Biochemist: The target is a DUF4258 domain-containing protein from Polaribacter: MLIKRIGYYLVGLSIGSVAVYFFWQKKDASFDYGMDARTLKTIRIRKRLFSEEAKIAMEKYNIDTLKISTILYTGDVDFGKGNPRQKPCAEYYVTGKKELENVNLIIKRCDSTATIEKVIVD

The starting binder is a nanobody: QVQLVESGGGLVQSGDSLRLSCTASGRTISDFLMGWYRQAPGKRRELVADIADKGDTKYADSVKGRFTISRDNTKDTVYLQMNSLKPEDTAVYYCNALYHETSDEYWGKGTQVTVSS

Predicted complex (target, then binder):
């Protein structure tokens, strides 16, 4: 009786541990696109500014600052559409995920500021 | 921190192909946007091709369809396959690594490519 209960708990712990490990490995695999995540972090830590064009688009499409922040945490960076080598400020093209997958950001990252220059809703 | 060494340059005929290699040491190239620049005599250094860690690429218009950039992160090496070479492609070719967190750049010493007509 007690041995069956212990066995059941050990099976549950094993399954749970495998599930956590699998999700952790998936998270690591997504983080292995790490250039995107590291780039987005450099944008998030800077003083965030919005261009007038971006503000107009945000109001038009009901994109609040929480949605912008969500994209900056979880989005994808398309280095081919941006201009990461631009001087003095790099330019990045960032796409949202899931319910925000139709929202794209053009972001200018300078030494102390990150400006959302455009919000493009497909 | 990162040393970049180019190889594979040389003298070829118009229409020939060359493959340039750039090997990094000190850090893995998986942390970098890798690229090739070139500088012809009397001209400014220009970006030829870029490649990101996920394989996203960008090319100068003058080389689209002829040049292909690729990377092998297991060998810390970036390649530039140059097909249908023209005399206008004559330049010193430089490997470049950009670290996105700081925008710091690292440069190779360059390799000469000369295309005779």
């Amino acid at each position: 009786m007690l041995i069956k209960r212990i066995g059941y708990y050990l099976v549950g712990l094993s399954i749970g541990s495998v599930a956590v490990y699998f999700f952790w490995q998936k998270k690591d695999a997504s983080f292995d696109y790490g250039m995107d995540a590291r780039t987005l972090k450099t944008i998030r830590i800077r003083k965030r500014l919005f261009s007038e064009e971006a503000k107009i688009a945000m109001e038009k499409y009901n994109i609040d600052t929480l949605k912008i922040s969500t994209i900056l945490y979880t989005g994808d960076v398309d280095f081919g559409k941006g201009n990461p080598r631009q001087k003095p400020c790099a330019e990045y093209y960032v796409t949202g995920k899931k319910e925000l997958e139709n929202v794209n950001l053009i972001i200018k990252r300078c030494d102390s500021t990150a400006t959302i220059e455009k919000v493009i809703v497909d | 921190q990162v040393q970049l060494v180019e190889s594979g340059g040389g003298l070829v005929q118009s229409g020939d192909s060359l493959r340039l290699s750039c090997t990094a040491s000190g850090r893995t190239i998986s942390d970098f946007l890798m690229g090739w620049y070139r500088q012809a005599p009397g001209k400014r250094r220009e970006l030829v091709a870029d490649i990101a860690d996920k394989g996203d690429t960008k090319y100068a218009d003058s080389v689209k369809g002829r040049f292909t950039i690729s990377r092998d992160n297991t060998k810390d090496t970036v390649y530039l396959q140059m097909n249908s070479l023209k005399p206008e492609d004559t330049a010193v070719y430089y490997c470049n690594a950009l670290y996105h967190e700081t925008s710091d750049e690292y440069w190779g010493k360059g390799t000469q490519v000369t295309v005779s007509s």

Where do they meet?

Structural biologist: The nanobody faces the target's helical M35, R38 and T42, its strand residues D78 and R109, and a loop spanning F79 to K87. Numbering is sequential along each chain, without an antibody scheme. All structures and outcomes here are computed, with no experimental confirmation.

Biochemist: The binder's D56, in CDR2, lies near the like-charged target D78, and S103, in CDR3, hydrogen-bonds to target R109. Does D56N/S103D leave the target bound more firmly?

Structural biologist: No, less firmly than the start, by prediction. No reliable pose emerges to explain why this plausible chemistry falls short.

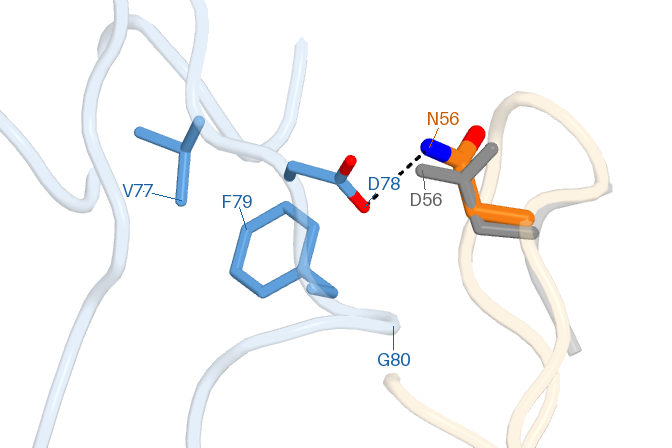
D56N near target D78 and G80, with the old side chain gray, the new one orange and target residues blue. Each close-up shows one of several predicted models, with close polar atoms joined by dashes; the description keeps to bonds found in a majority of the models.

Biochemist: L33 in CDR1 rests against target M35 and P84, while the binder's D50 forms a salt bridge with target R85. Will binding be less tight after L33S/D50G?

Structural biologist: Yes, predicted binding is far less tight. The placement is uncertain, but removing a hydrophobic contact and a charge pair together probably costs too much.

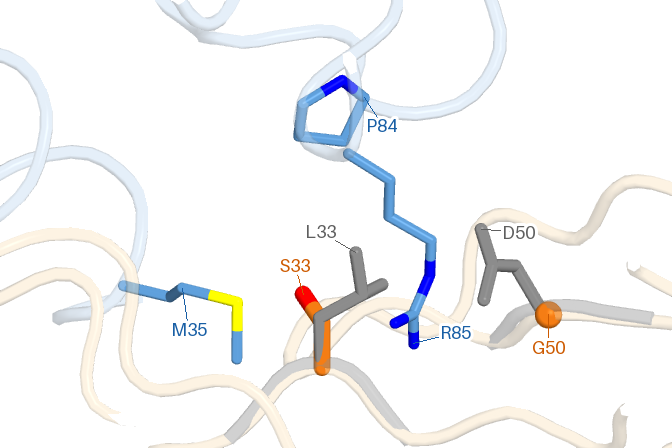
L33S/D50G overlaid on the earlier pose, with target M35, P84 and R85.

Biochemist: The binder's D31 and D50 pair with target R38 and R85, respectively. Assess whether D31W/D50E damages binding.

Structural biologist: It does; modelled binding suffers, with no dependable pose. Tryptophan gives up a charge, and the longer glutamate may fit poorly, so either could be responsible.

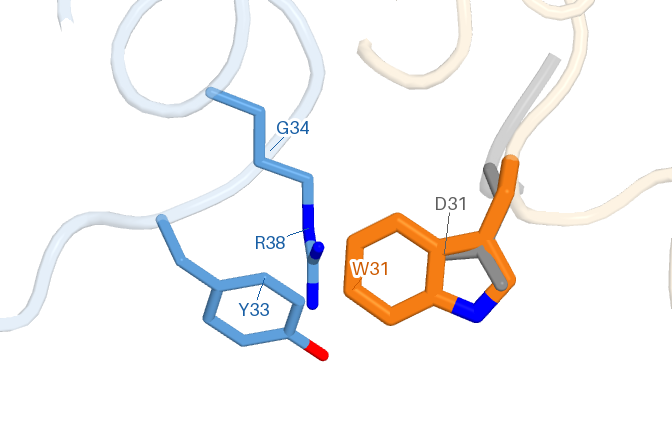
D31W beside target Y33, G34 and R38.

Biochemist: K54 in CDR2 pairs with target D36, and E105 in CDR3 with target R85 and K87. Is K54H/E105Q tighter or looser than the start?

Structural biologist: Looser, the prediction says. The geometry is unresolved, though mostly neutral side chains would presumably forfeit those salt bridges.

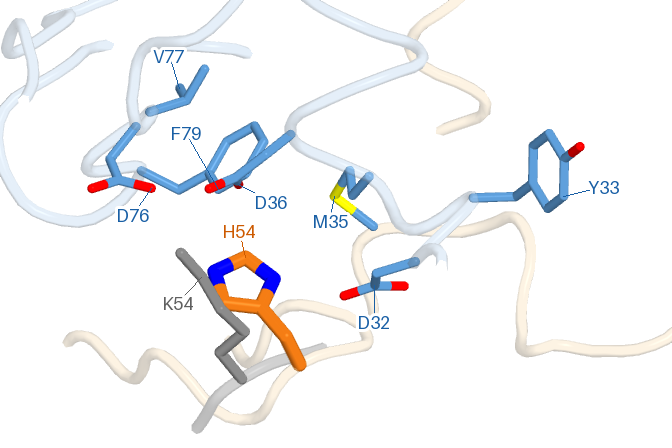
K54H with target M35, D36 and D76.

Biochemist: D31S/E105R replaces the acids facing target R38, R85 and K87. Does this mutant lose or gain affinity?

Structural biologist: It loses a great deal of predicted affinity and cannot be placed reliably. An arginine facing two positive charges probably adds repulsion to the lost salt bridges.

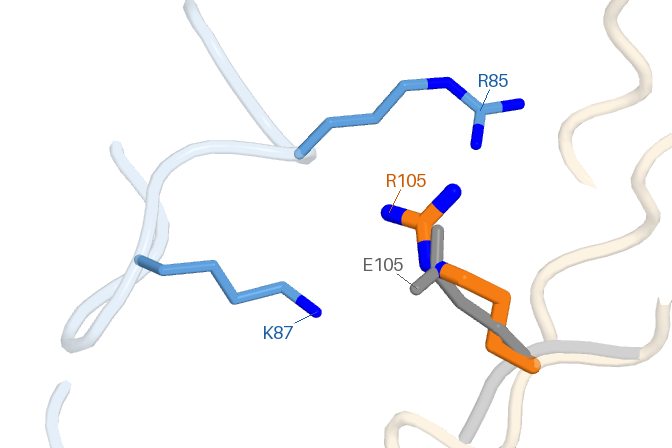
E105R superimposed on the earlier pose, beside target R85 and K87.

Biochemist: F32 in CDR1 grazes target M35, and E101 in CDR3 leans on target T42. Does F32V/E101Q hold the target more firmly?

Structural biologist: No, less firmly, as computed. Without a trustworthy pose, the contacts don't explain the decline.

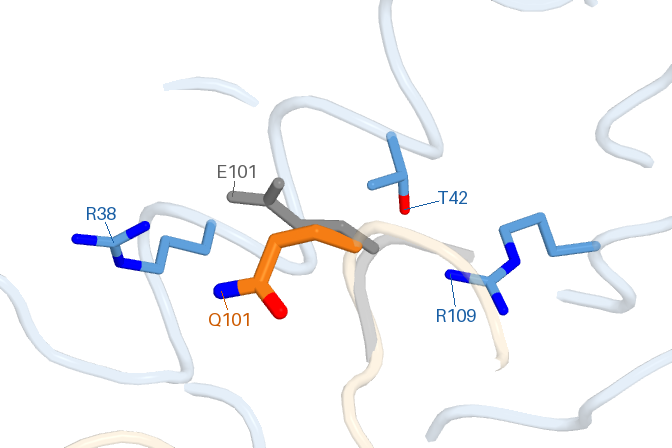
E101Q among target R38, T42 and R109.

Biochemist: The binder's D31 pairs with target R38, A52 touches target F79, H100 meets target M35 and R109, and E101 touches target T42. Will D31N/A52Y/H100N/E101R bind less tightly?

Structural biologist: Yes, it is expected to, and its pose is uncertain. Tyrosine might crowd target F79, or the more positive binder surface might suit the target's arginines poorly.

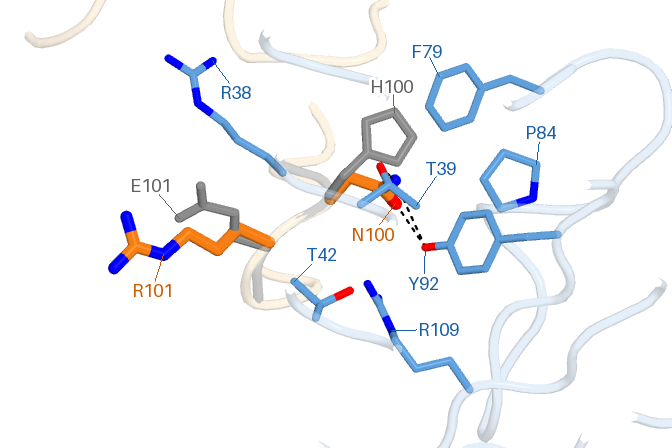
H100N/E101R with target R38, T42, Y92 and R109.

Biochemist: Still on the starting design, A52 contacts target F79, while H100 lies against target M35 and makes a backbone hydrogen bond to target R109. Assess whether A52P/H100P damages binding.

Structural biologist: It doesn't; predicted binding improves greatly, making this the best design so far. P100 keeps those contacts, reaches target F79 and adds a backbone hydrogen bond to target Y92. P52 only brushes target F79, which the binder's L33 now contacts. The binder's E101 gains a backbone bond to target R109, while D53 loses its bond to target M35. The prolines may stiffen their loops in a complementary shape, though their contributions can't be separated.

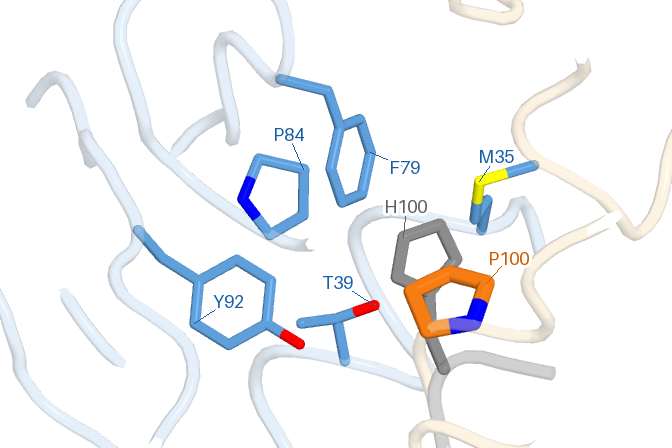
H100P with target M35, F79 and Y92.

Biochemist: The binder's L33 now touches target M35, F79 and P84, with a backbone bond to target R85, and T102 skims target R109. Relative to the proline mutant, is L33I/T102S tighter or looser?

Structural biologist: Tighter in the prediction, so both replacements carry forward. I33 keeps everything except the target M35 contact, and S102 remains peripheral. Framework L47 settles against target R85, and the binder's K54 gains a salt bridge to target D76, suggesting a subtle reseating.

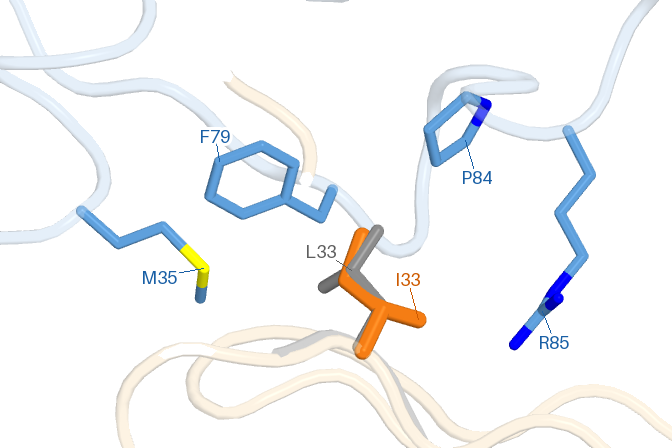
L33I against target M35, F79, P84 and R85.

Biochemist: The binder's K58 contacts target G80 and hydrogen-bonds to the target's G82 backbone, N96 bonds to target R85, and D56 and S102 make only glancing contact. Does D56H/K58L/N96W/S102W lose or gain affinity?

Structural biologist: Computed affinity drops sharply, and no clear pose remains. Lost hydrogen bonds and added bulk beside target R85 are both plausible causes.

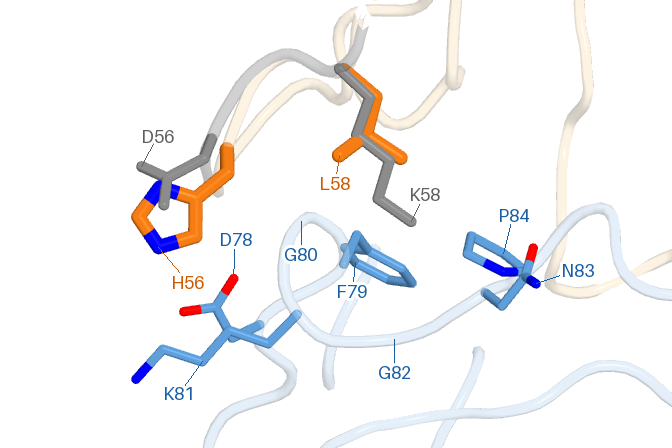
K58L/D56H overlaid on the earlier pose, with target D78, G80 and G82.

Biochemist: Both introduced prolines now touch target F79, and P100 also engages target M35, Y92 and R109. Does reverting them, P52A/P100H, leave the target bound more firmly?

Structural biologist: No, far less firmly, as modelled. A52 still touches target F79. H100 keeps the backbone bonds and the target M35 contact, but trades target F79 for R38 and T39. The binder's D50 also fits less closely against target R85, and K54 loses target D76. Since those backbone bonds survive, the proline pair probably contributes through shape and packing.

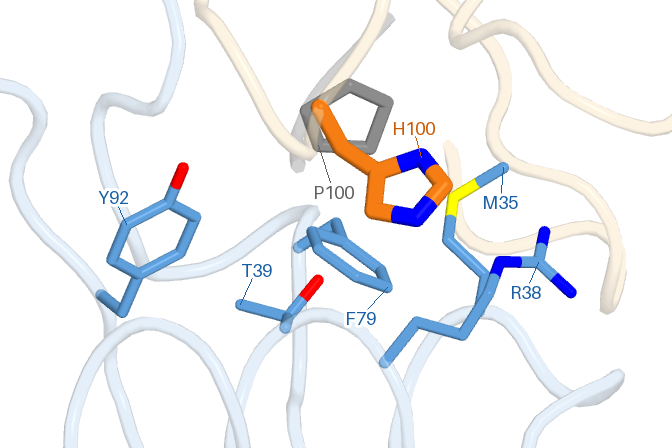
P100H with target M35, R38, T39 and F79.

Biochemist: S30 in CDR1 brushes target M35, and the binder's S103 bonds to target R109. Will the target be bound less tightly after S30T/S103M?

Structural biologist: No, about equally tightly by prediction, so neither replacement is kept. T30 has no consistent partner, and M103 swaps its hydrogen bond for contact with target A90. The binder's I33 gains target M35, while E101 loses its backbone bond to target R109. Gains and losses may cancel.

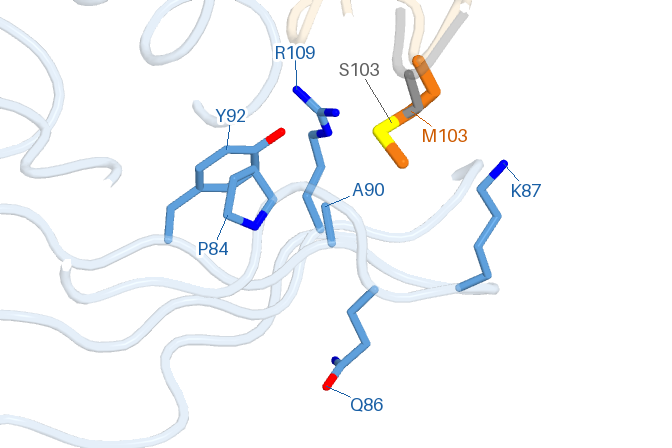
S103M near target K87, A90 and R109.

Biochemist: The binder's D56 skims target D78 and G80, and N96 hydrogen-bonds to target R85. Assess whether D56L/N96W damages binding.

Structural biologist: It does; predicted binding suffers badly. L56 hardly reaches target D78. W96 lies against target R85 without the hydrogen bond. That arginine gains packing from the binder's E105, but loses it from L47 and D50, along with the backbone bond from I33. Tryptophan likely disturbs this cradle, although it isn't tested alone.

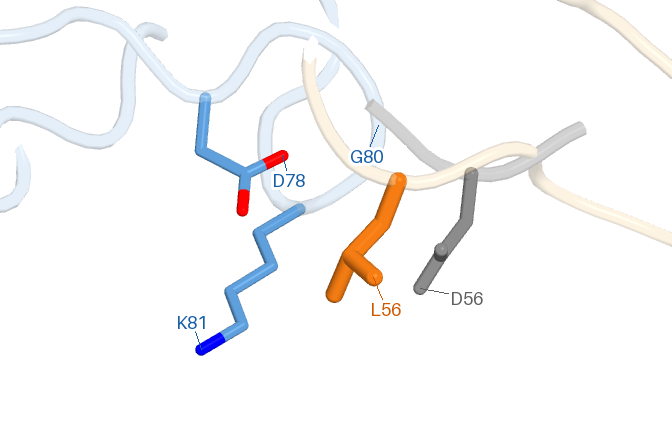
D56L beside target D78, G80 and K81.

Biochemist: The binder's D50 and E105 pair with target R85, E105 also with target K87. E101 now pairs with target R38 and bonds to target R109, while Y99 grazes target R38. Is D50Y/Y99K/E101H/E105D tighter or looser than the best design so far?

Structural biologist: Far looser, by prediction, with no credible pose. Removing two acids, shortening another and adding lysine probably spoils the match to this basic surface.

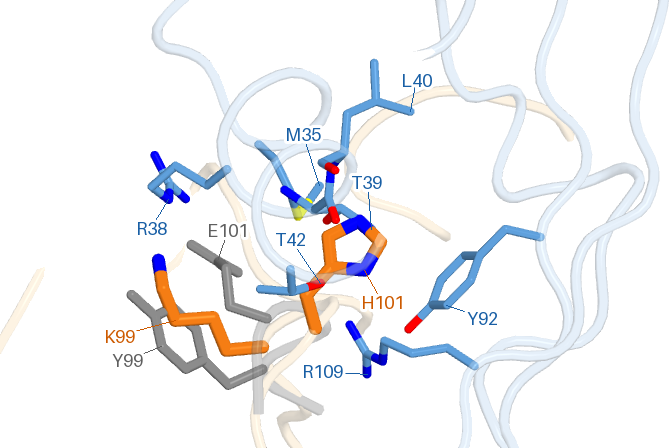
E101H/Y99K superimposed on the earlier pose, with target R38, T42 and R109.

Biochemist: The binder's P100 nestles against target M35 and F79, and S103 bonds to target R109. Does P100Y/S103F lose or gain affinity?

Structural biologist: It is expected to lose a great deal. Its contacts are uncertain, but the aromatic rings may fit poorly, and CDR3 gives up proline's constraint.

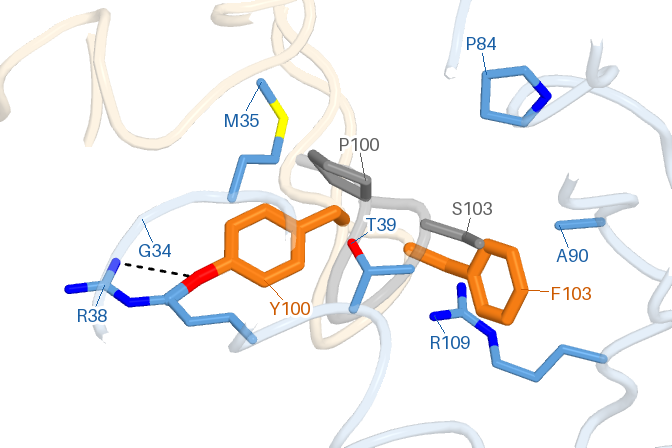
P100Y/S103F with target M35, R38, A90 and R109.

Biochemist: The binder's G55 and D56 lightly touch target D78 and G80, Y99 grazes target R38, and S103 bonds to target R109. Does G55D/D56N/Y99L/S103D hold the target more firmly than the best design so far?

Structural biologist: Yes, more firmly in the prediction, and it is kept. D103 forms a salt bridge with target R109, N56 rests on target G80, L99 stays marginal, and D55 has no steady partner. Elsewhere, the binder's P100 packs against target Y92 and D31 adds a backbone bond to target R38. Against that, the binder's K54 loses both salt bridges, E101 loses its backbone bond, and R27 approaches the like-charged target R38. The new charge pair may help, but D56N/S103D set the starting design back, so any benefit apparently depends on accompanying or earlier replacements.

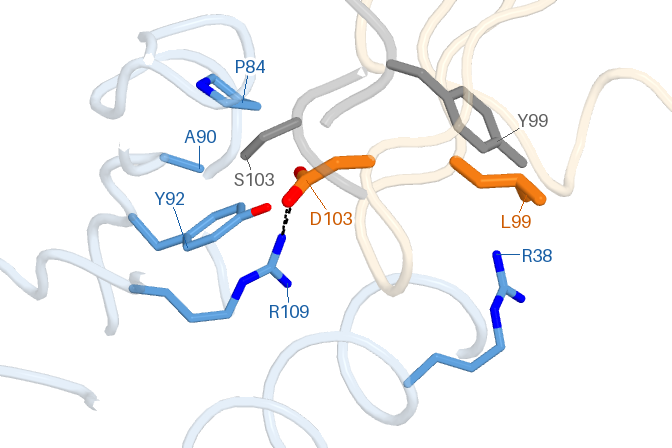
S103D/Y99L with target R38, Y92 and R109.

Biochemist: Which design is best overall?

Structural biologist: That mutant, carrying L33I/A52P/G55D/D56N/Y99L/H100P/T102S/S103D, is predicted to bind far better than the start: QVQLVESGGGLVQSGDSLRLSCTASGRTISDFIMGWYRQAPGKRRELVADIPDKDNTKYADSVKGRFTISRDNTKDTVYLQMNSLKPEDTAVYYCNALLPESDDEYWGKGTQVTVSS

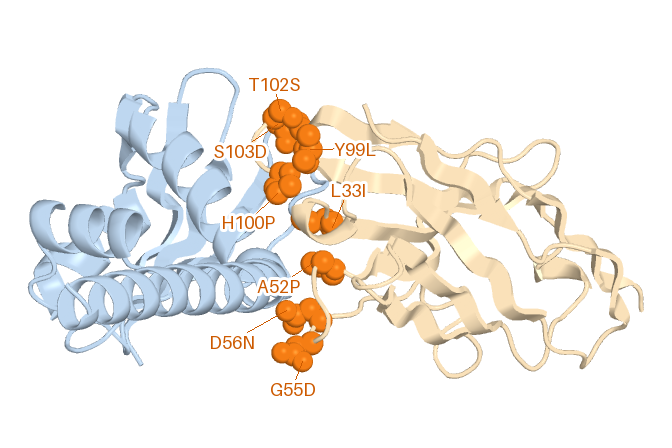
The final complex, with the target pale blue, the binder pale orange and side chains that differ from the start as orange spheres.

Biochemist: What does this target want from a binder?

Structural biologist: The predictions favor acids facing its basic residues: binder D31 and E101 for target R38, D50 for target R85, E105 for target R85 and K87, and, in this background, D103 for target R109. The binder's Y37, L47, N96 and L98 complete the cradle around target R85 through hydrogen bonds and packing, while K58 holds the target loop's backbone.

They also favor compact nonpolar side chains over target M35, F79, P84 and Y92: isoleucine at binder position 33 and, most clearly, the proline pair at 52 and 100. Mutants that strip those acids, shrink position 33 to serine, or put large aromatics at 50, 52, 96 or 100 all fare worse, although each of those changes comes with others.